# Shaping a nanobody against a VapC family toxin

The target is a VapC family toxin from a type II toxin-antitoxin system of Micrococcales, possibly a single domain of the protein. The site combines helical surface with neighboring loops, and the binder is a 114-residue nanobody (VHH).

Target sequence: MNLLLDTHVLIWVRAGDPRLPDHFRTAIAEPTNKKFISAITAAEIAVKTTVGKLQAPAEITRSLEHLGFDELPFTHQHAQVLASLPLLHRDPFDRMLIAQALADDLTFLSVDSAVHQYKVKLLHP

Starting binder: QVQLQESGGGLVQAGGSLRLSCAASGSISDFKVVGWYRQAPGKQREFVAISFTTGGNYAGSVKGRFTISRDNAKNTVYLQMNSLEPEDTAVYYCNVWLGRRSYWGQGTQVTVSA

The two are predicted to dock like this:
Amino acid sequence: MNLLLDTHVLIWVRAGDPRLPDHFRTAIAEPTNKKFISAITAAEIAVKTTVGKLQAPAEITRSLEHLGFDELPFTHQHAQVLASLPLLHRDPFDRMLIAQALADDLTFLSVDSAVHQYKVKLLHP
Amino acid sequence: QVQLQESGGGLVQAGGSLRLSCAASGSISDFKVVGWYRQAPGKQREFVAISFTTGGNYAGSVKGRFTISRDNAKNTVYLQMNSLEPEDTAVYYCNVWLGRRSYWGQGTQVTVSA
């Protein structure tokens, strides 16, 4: 599987947080799965920690490659897909991640129930 | 190199139907995302419909009336347009991405008379 982690899932992975679902932990630990972290996640963390809306270590997106994560850039194709999405989720960062998952046919790891309203591949127990 | 050719446009009365076709020079199975866009005179090009591997989405103005589909055997993408309105009058373009490059057809004119 080719996985895209949402921002909270990455935070939970890096923190060893028990809120990370076991089936997500198993899929992330699987060596044959490709695991992506978006540049949009890095931007979201930078923006939201600056304004106090998110609690995360400053280095959370640093050295992702050494931790078995591949960086995923946000491209013009992703932006074009984003423009085609309904406003079912108010957070633009989450919509950008959903657009990337749809455009690149990735399995999106998120616990946010609002994501189910989009036709994106999800990881189920 | 991808070449796209739209067809199936024409003049139709309001309430009518048309099916647009987009023939691709490559295999359409190589495109994870395929879209239809339209441009009315003096207006910006706007989103109409998009197809993902898991489904699709539509502009609010066409939802329930238009359907995007693919036929891999014919290497063709379709836009079925039902209950056409004069406001649907535009040049219709298909669009695909391969890697980092966007490819567009030349467009097909759709004219809906009152």
């Amino acid at each position: 599987m080719n996985l895209l982690l949402d921002t909270h899932v990455l935070i939970w992975v890096r923190a060893g947080d028990p809120r990370l679902p076991d089936h997500f932990r198993t899929a992330i630990a699987e060596p044959t799965n490709k695991k992506f972290i978006s540049a949009i996640t890095a931007a979201e963390i930078a923006v939201k920690t600056t304004v106090g809306k998110l609690q995360a270590p400053a280095e959370i997106t640093r050295s992702l490659e050494h931790l078995g994560f591949d960086e995923l850039p946000f491209t013009h194709q992703h932006a074009q897909v984003l423009a085609s999405l309904p406003l079912l989720h108010r957070d633009p960062f989450d919509r950008m991640l959903i657009a990337q998952a749809l455009a690149d046919d990735l399995t999106f790891l998120s616990v946010d129930s609002a994501v189910h309203q989009y036709k994106v591949k999800l990881l189920h127990p | 190199q991808v070449q796209l050719q739209e067809s199936g446009g024409g003049l139709v009365q309001a309430g009518g139907s048309l099916r647009l076709s987009c023939a691709a020079s490559g295999s359409i199975s190589d495109f994870k995302v395929v879209g239809w866009y339209r441009q009315a005179p003096g207006k910006q090009r706007e989103f109409v419909a998009i197809s993902f591997t898991t489904g699709g989405n539509y502009a609010g103005s066409v939802k329930g009336r238009f359907t995007i589909s693919r036929d891999n055997a014919k290497n063709t993408v379709y836009l079925q347009m039902n209950s056409l309105e004069p406001e649907d009058t535009a040049v219709y373009y298909c669009n695909v991405w391969l890697g980092r490059r966007s490819y567009w057809g030349q467009g097909t004119q759709v004219t809906v008379s009152a």

On the target, the helical part of the site includes His76, Gln77, Gln80, Val81, Ser84 and Leu102 to Asp104. The loops contribute Thr75, Leu85, Pro86, Asp105 and Tyr118 to Lys121, among others. Numbering runs sequentially along each chain, not by an antibody scheme.

All structures and changes in binding here come from computation, not measurement. Each mutant is made from and compared with the template, the best design so far.

## CDR2 at the target's helices

What does Phe52→Asn in the binder do to the interaction with the target?

Result: It is predicted to loosen it. In the template, Phe52 rests against target Val81 and Leu102. The mutant cannot be placed reliably, so its contacts are unknown, but a small polar amide is probably a poor cover for these hydrophobic side chains.

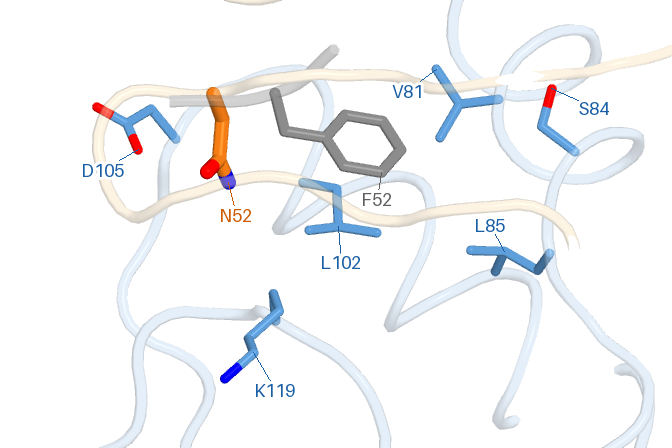
Phe52→Asn, with the old side chain in gray, the new one in orange and target residues, including Val81 and Leu102, in blue. In every panel, a dashed line is a polar contact in that particular model; the discussion ignores those that don't recur across predictions.

Should you expect Phe52→Trp to boost binding?

Result: No, expect a decline. Again the model settles on no trustworthy arrangement. Tryptophan is aromatic too, so the outcome suggests that size and shape also matter beside target Val81 and Leu102.

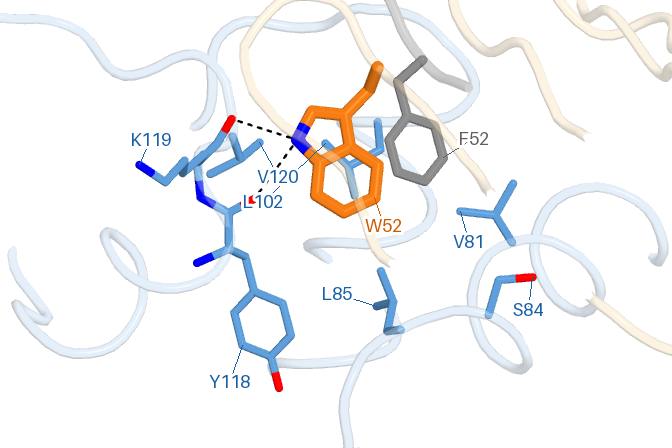
Phe52→Trp near target Val81, Leu85, Leu102 and Tyr118.

Is Phe52→Lys worth making?

Result: Probably not; binding is predicted to fall steeply. The mutant's position on the target is uncertain, but putting a charge where the ring meets target Val81 and Leu102 would likely be costly. The starting design remains the template.

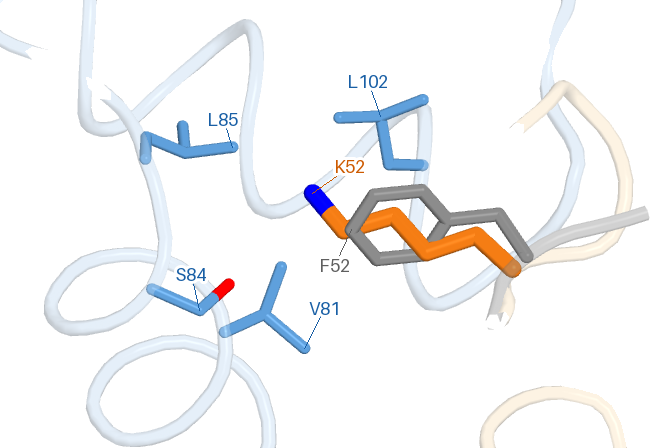
Phe52→Lys, laid onto the template's pose, with target Val81, Ser84, Leu85 and Leu102.

## CDR2 and the target's loops

Does the Asn57→Tyr mutant retain, exceed or fall short of the template's binding?

Result: It exceeds it in the prediction and becomes the template. Binder Asn57 hydrogen-bonds to the backbone of target Ser84. Tyrosine instead lies against target Leu85, Pro86 and Lys119 and bonds to the Lys119 backbone. Its broad ring and polar tip seem to suit these loops, outweighing the old bond and a lost contact between binder Lys32 and target Asp105.

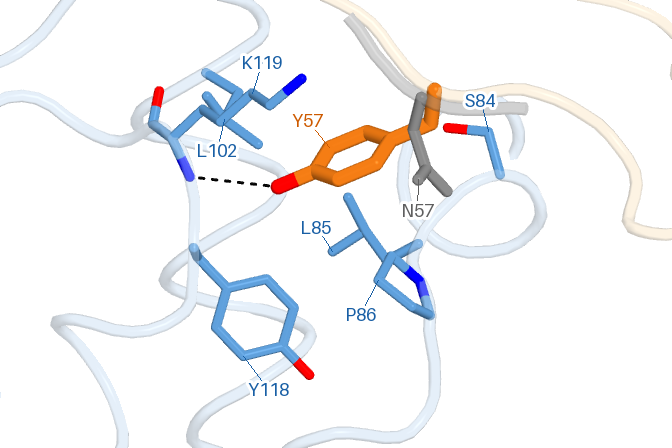
Asn57→Tyr with target Ser84, Leu85, Pro86 and Lys119.

Which binds more tightly, the Ile50→His/Thr54→Met mutant or the template?

Result: The mutant, as computed, so both mutations carry forward. Ile50 touches target Val81 and Ser84, whereas His50 touches Gln80 and Ser84 and hydrogen-bonds to that serine. Met54 gives up threonine's bond to the target Lys119 backbone and lies along Lys119 and Lys121. Elsewhere, binder Lys32 regains target Asp105, and binder Arg100 reaches target Thr75. This comparison alone cannot divide the credit.

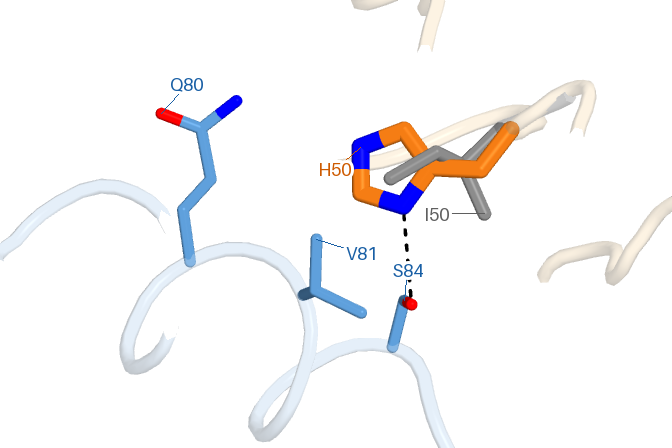
Ile50→His with target Gln80, Val81 and Ser84.

What does Gly56→Asp/Gly99→Pro do to the interaction?

Result: It greatly loosens the modelled interaction. Position 56, in CDR2, keeps its backbone hydrogen bond to target Lys119, and position 99, in CDR3, still only grazes target Gln77. Binder Lys32 trades its hold on target Asp104 for a salt bridge with Asp105. Binder His50 loses target Gln80, while binder Met54 gains target Val120. Either glycine may permit a backbone shape that its replacement resists.

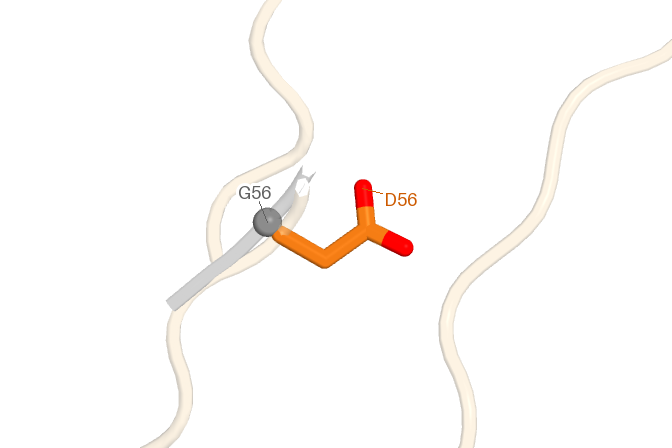
Gly56→Asp, with no target residue close enough to be drawn.

Should you expect Met54→Thr to boost binding?

Result: Yes, a boost is predicted, and this mutant becomes the template. Threonine keeps the contacts with target Lys119 and Lys121 and restores the bond to the Lys119 backbone. Binder Tyr57 gains target Tyr118, although binder His50 sits less closely against target Gln80 and Ser84. With position 54 back to its original residue, the earlier paired gain can be traced to His50.

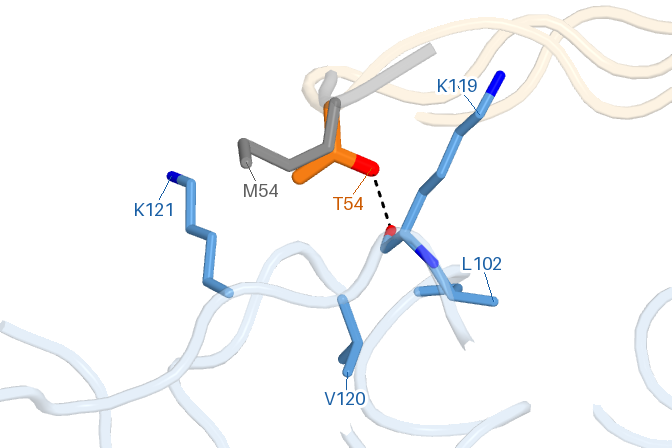
Met54→Thr with target Leu102, Lys119, Val120 and Lys121.

Is Thr54→His worth trying?

Result: Probably not; predicted binding drops. Histidine touches target Lys121 but loses Lys119, backbone bond included. Binder Thr53 also loses its bond to target Asp105, and binder Tyr57 and Arg100 leave target Tyr118 and Thr75, though binder His50 recovers its closer fit. Both methionine and histidine trail threonine, suggesting that a short side chain able to bond to the target's backbone fits best.

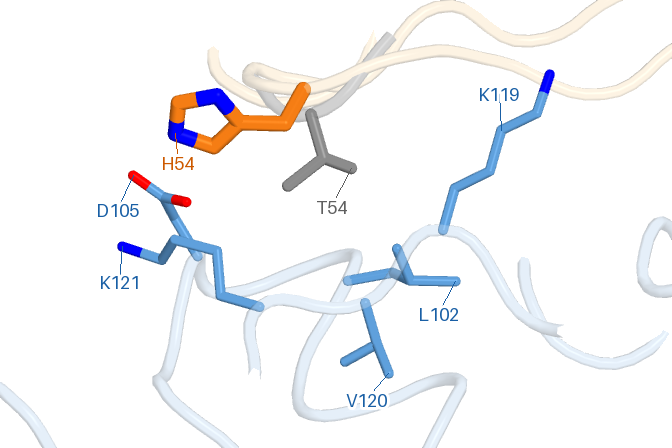
Thr54→His with target Asp105, Lys119 and Lys121.

Does the Thr53→Phe/Arg100→Lys mutant match, exceed or fall short of the template?

Result: Its computed binding falls far short. In the template, Thr53 hydrogen-bonds to target Asp105, and Arg100 in CDR3 touches target Thr75. The mutant yields no dependable complex. A bulky ring may crowd the aspartate, but neither mutation can be blamed individually.

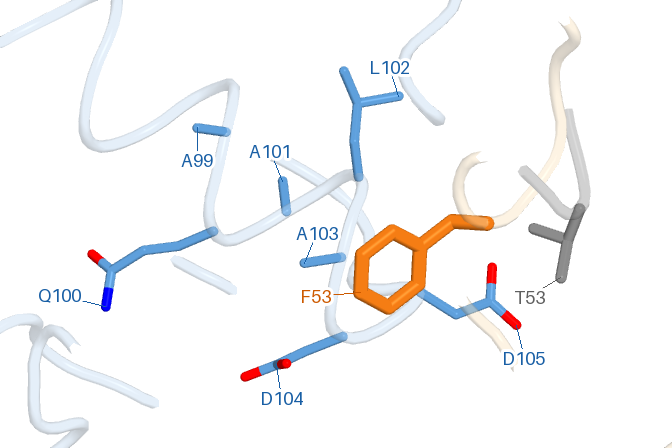
Thr53→Phe, laid onto the template's pose, with target Ala99 through Asp105.

## CDR1 and CDR3 at the target's helices

Which holds the target more tightly, the Lys32→Asn mutant or the template?

Result: The template, according to the prediction. Lys32, in CDR1, rests on target Asp104 and hydrogen-bonds to its backbone. Asparagine merely brushes target Gln77, Ala103 and Asp104, probably because it lacks lysine's reach. Binder Val33 and Tyr57 pick up target Gln77 and Leu102, respectively, while binder Arg100 loses target Thr75.

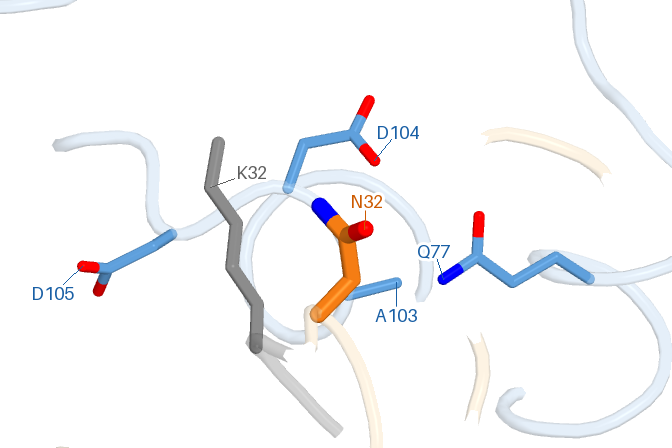
Lys32→Asn with target Gln77, Ala103, Asp104 and Asp105.

What does Trp97→Leu do to the interaction?

Result: It is predicted to weaken it. Trp97, in CDR3, spreads over target His76, Gln77 and Gln80 and hydrogen-bonds to Gln80. Leucine still meets the glutamines, but misses His76 and has no side-chain donor. New bonds from the binder's Arg100 backbone to target Gln77, and from binder Ser102 to target Gln80, apparently cannot replace the indole.

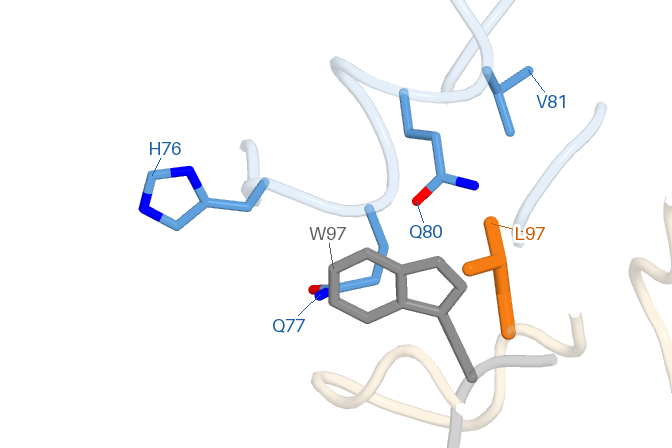
Trp97→Leu with target His76, Gln77, Gln80 and Val81.

## The backbone and side chains of CDR2

Should you expect Gly56→Asn to strengthen binding?

Result: No, expect a large decline. The backbone bond to target Lys119 survives, so local contacts do not explain it. Farther away, binder Asn95 and Trp97 lose their bonds to target Gln80, and Trp97 exchanges target His76 for Val81. Replacing the flexible glycine may alter how the whole binder sits.

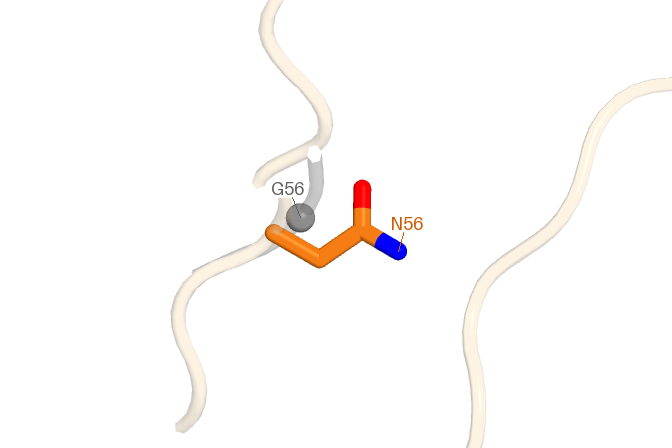
Gly56→Asn, with no target residue near enough to appear.

Is Lys32→Asn/Gly56→Ser worth making?

Result: Probably not; a steep fall in binding is predicted. Asn32 loses lysine's bond to target Asp104 and only skims that region, while Ser56 keeps the backbone bond to target Lys119. Binder Trp97 again loses target His76 and its bond to Gln80. The pair fares worse than Lys32→Asn alone, suggesting that serine adds a cost here.

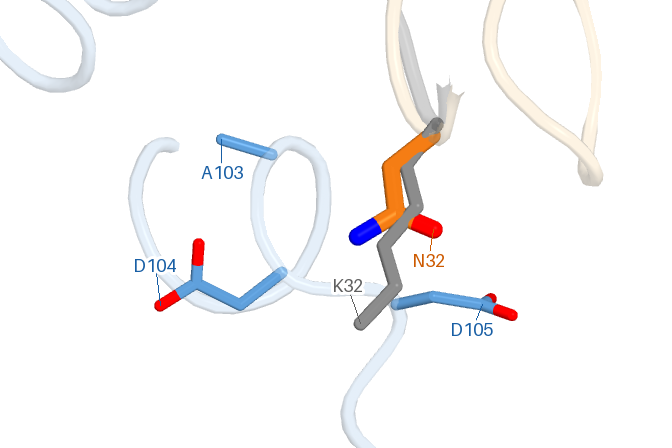
Lys32→Asn with target Ala103, Asp104 and Asp105.

Does the His50→Ser mutant retain, exceed or fall short of the template's binding?

Result: It falls well short in the prediction. The template's His50 leans on target Val81 and hydrogen-bonds to Ser84. The mutant has no reliable placement, but serine is plausibly too small to do both jobs.

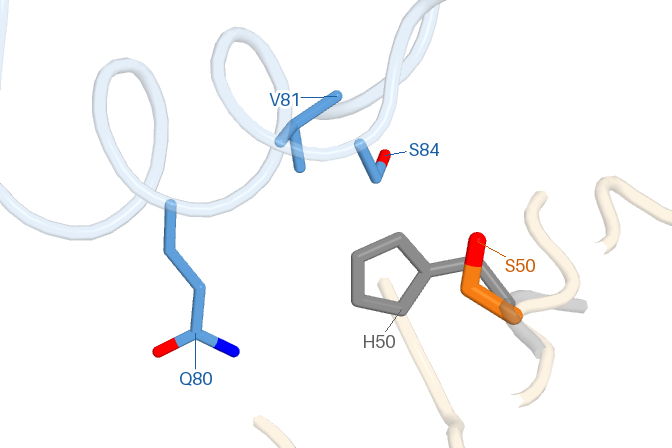
His50→Ser, laid onto the template's pose, with target Gln80, Val81 and Ser84.

Which binds more tightly, the Thr53→Ala mutant or the template?

Result: Neither; their predicted binding is about equal, and the template stays. Alanine still touches target Asp105 but loses threonine's hydrogen bond to it, and binder Arg100 slips off target Thr75. Neither lost contact seems to contribute much, perhaps because water readily replaces them.

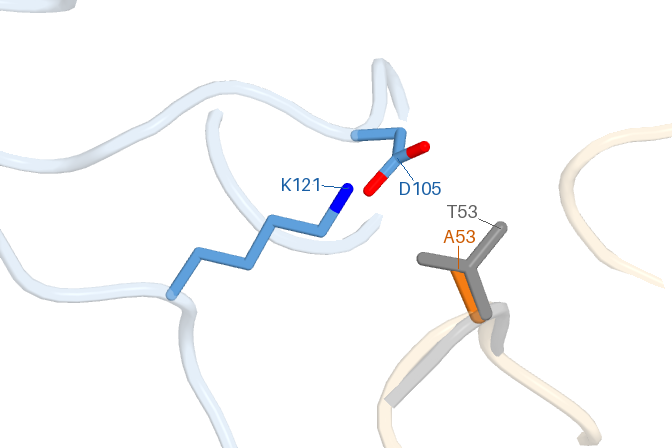
Thr53→Ala with target Asp105 and Lys121.

What does Phe52→Tyr/Gly56→Ser do to the interaction?

Result: Nothing notable; the modelled interaction holds, and the template is kept. Tyr52 preserves the ring's contacts with target Val81 and Leu102 and adds a hydrogen bond to Ser84. Ser56 retains the backbone bond to target Lys119, while binder Tyr57 loses target Tyr118. Tyrosine may offset a cost from serine, but neither mutation is tested alone.

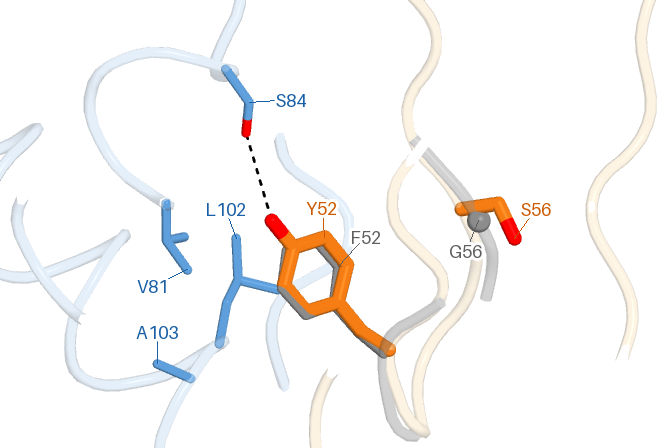
Phe52→Tyr/Gly56→Ser with target Val81, Ser84, Leu102 and Ala103.

## The whole interface

The best design overall is the starting binder with Ile50→His/Asn57→Tyr. It is predicted to bind far better than the start, with moderate confidence in the modelled interface.

Final binder: QVQLQESGGGLVQAGGSLRLSCAASGSISDFKVVGWYRQAPGKQREFVAHSFTTGGYYAGSVKGRFTISRDNAKNTVYLQMNSLEPEDTAVYYCNVWLGRRSYWGQGTQVTVSA

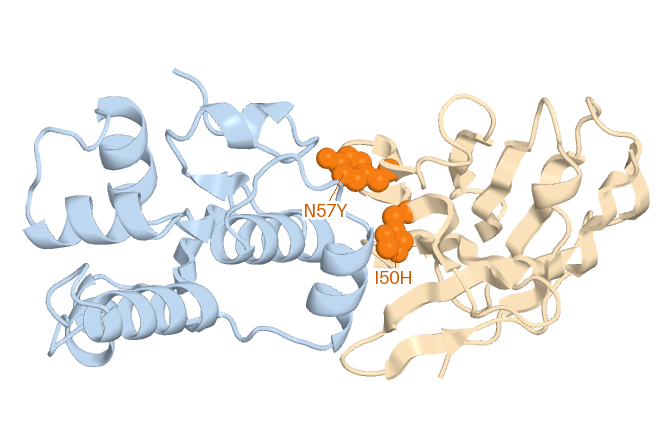
The final complex, with the target in pale blue, the binder in pale orange and the side chains from Ile50→His/Asn57→Tyr as orange spheres.

The predictions favor binder side chains that combine close contact with a hydrogen bond. In CDR2, these are tyrosine at 57 across target Leu85, Pro86, Tyr118 and Lys119, histidine at 50 beside target Val81 and Ser84, and threonine at 54 against the target Lys119 backbone. Elsewhere, they favor a long lysine at 32 reaching target Asp104 and a broad tryptophan at 97 over target His76, Gln77 and Gln80. Binder Tyr37 and Asn95 also bond to that last glutamine, though their importance is untested.

Binder position 52 does best with a six-membered aromatic ring over target Val81 and Leu102. Glycine is the safest choice at binder position 56, and 53 accepts threonine or alanine. The predictions argue against a small polar, charged or oversized residue at 52, bulkier side chains at 54, and shorter ones at 32, 50 or 97.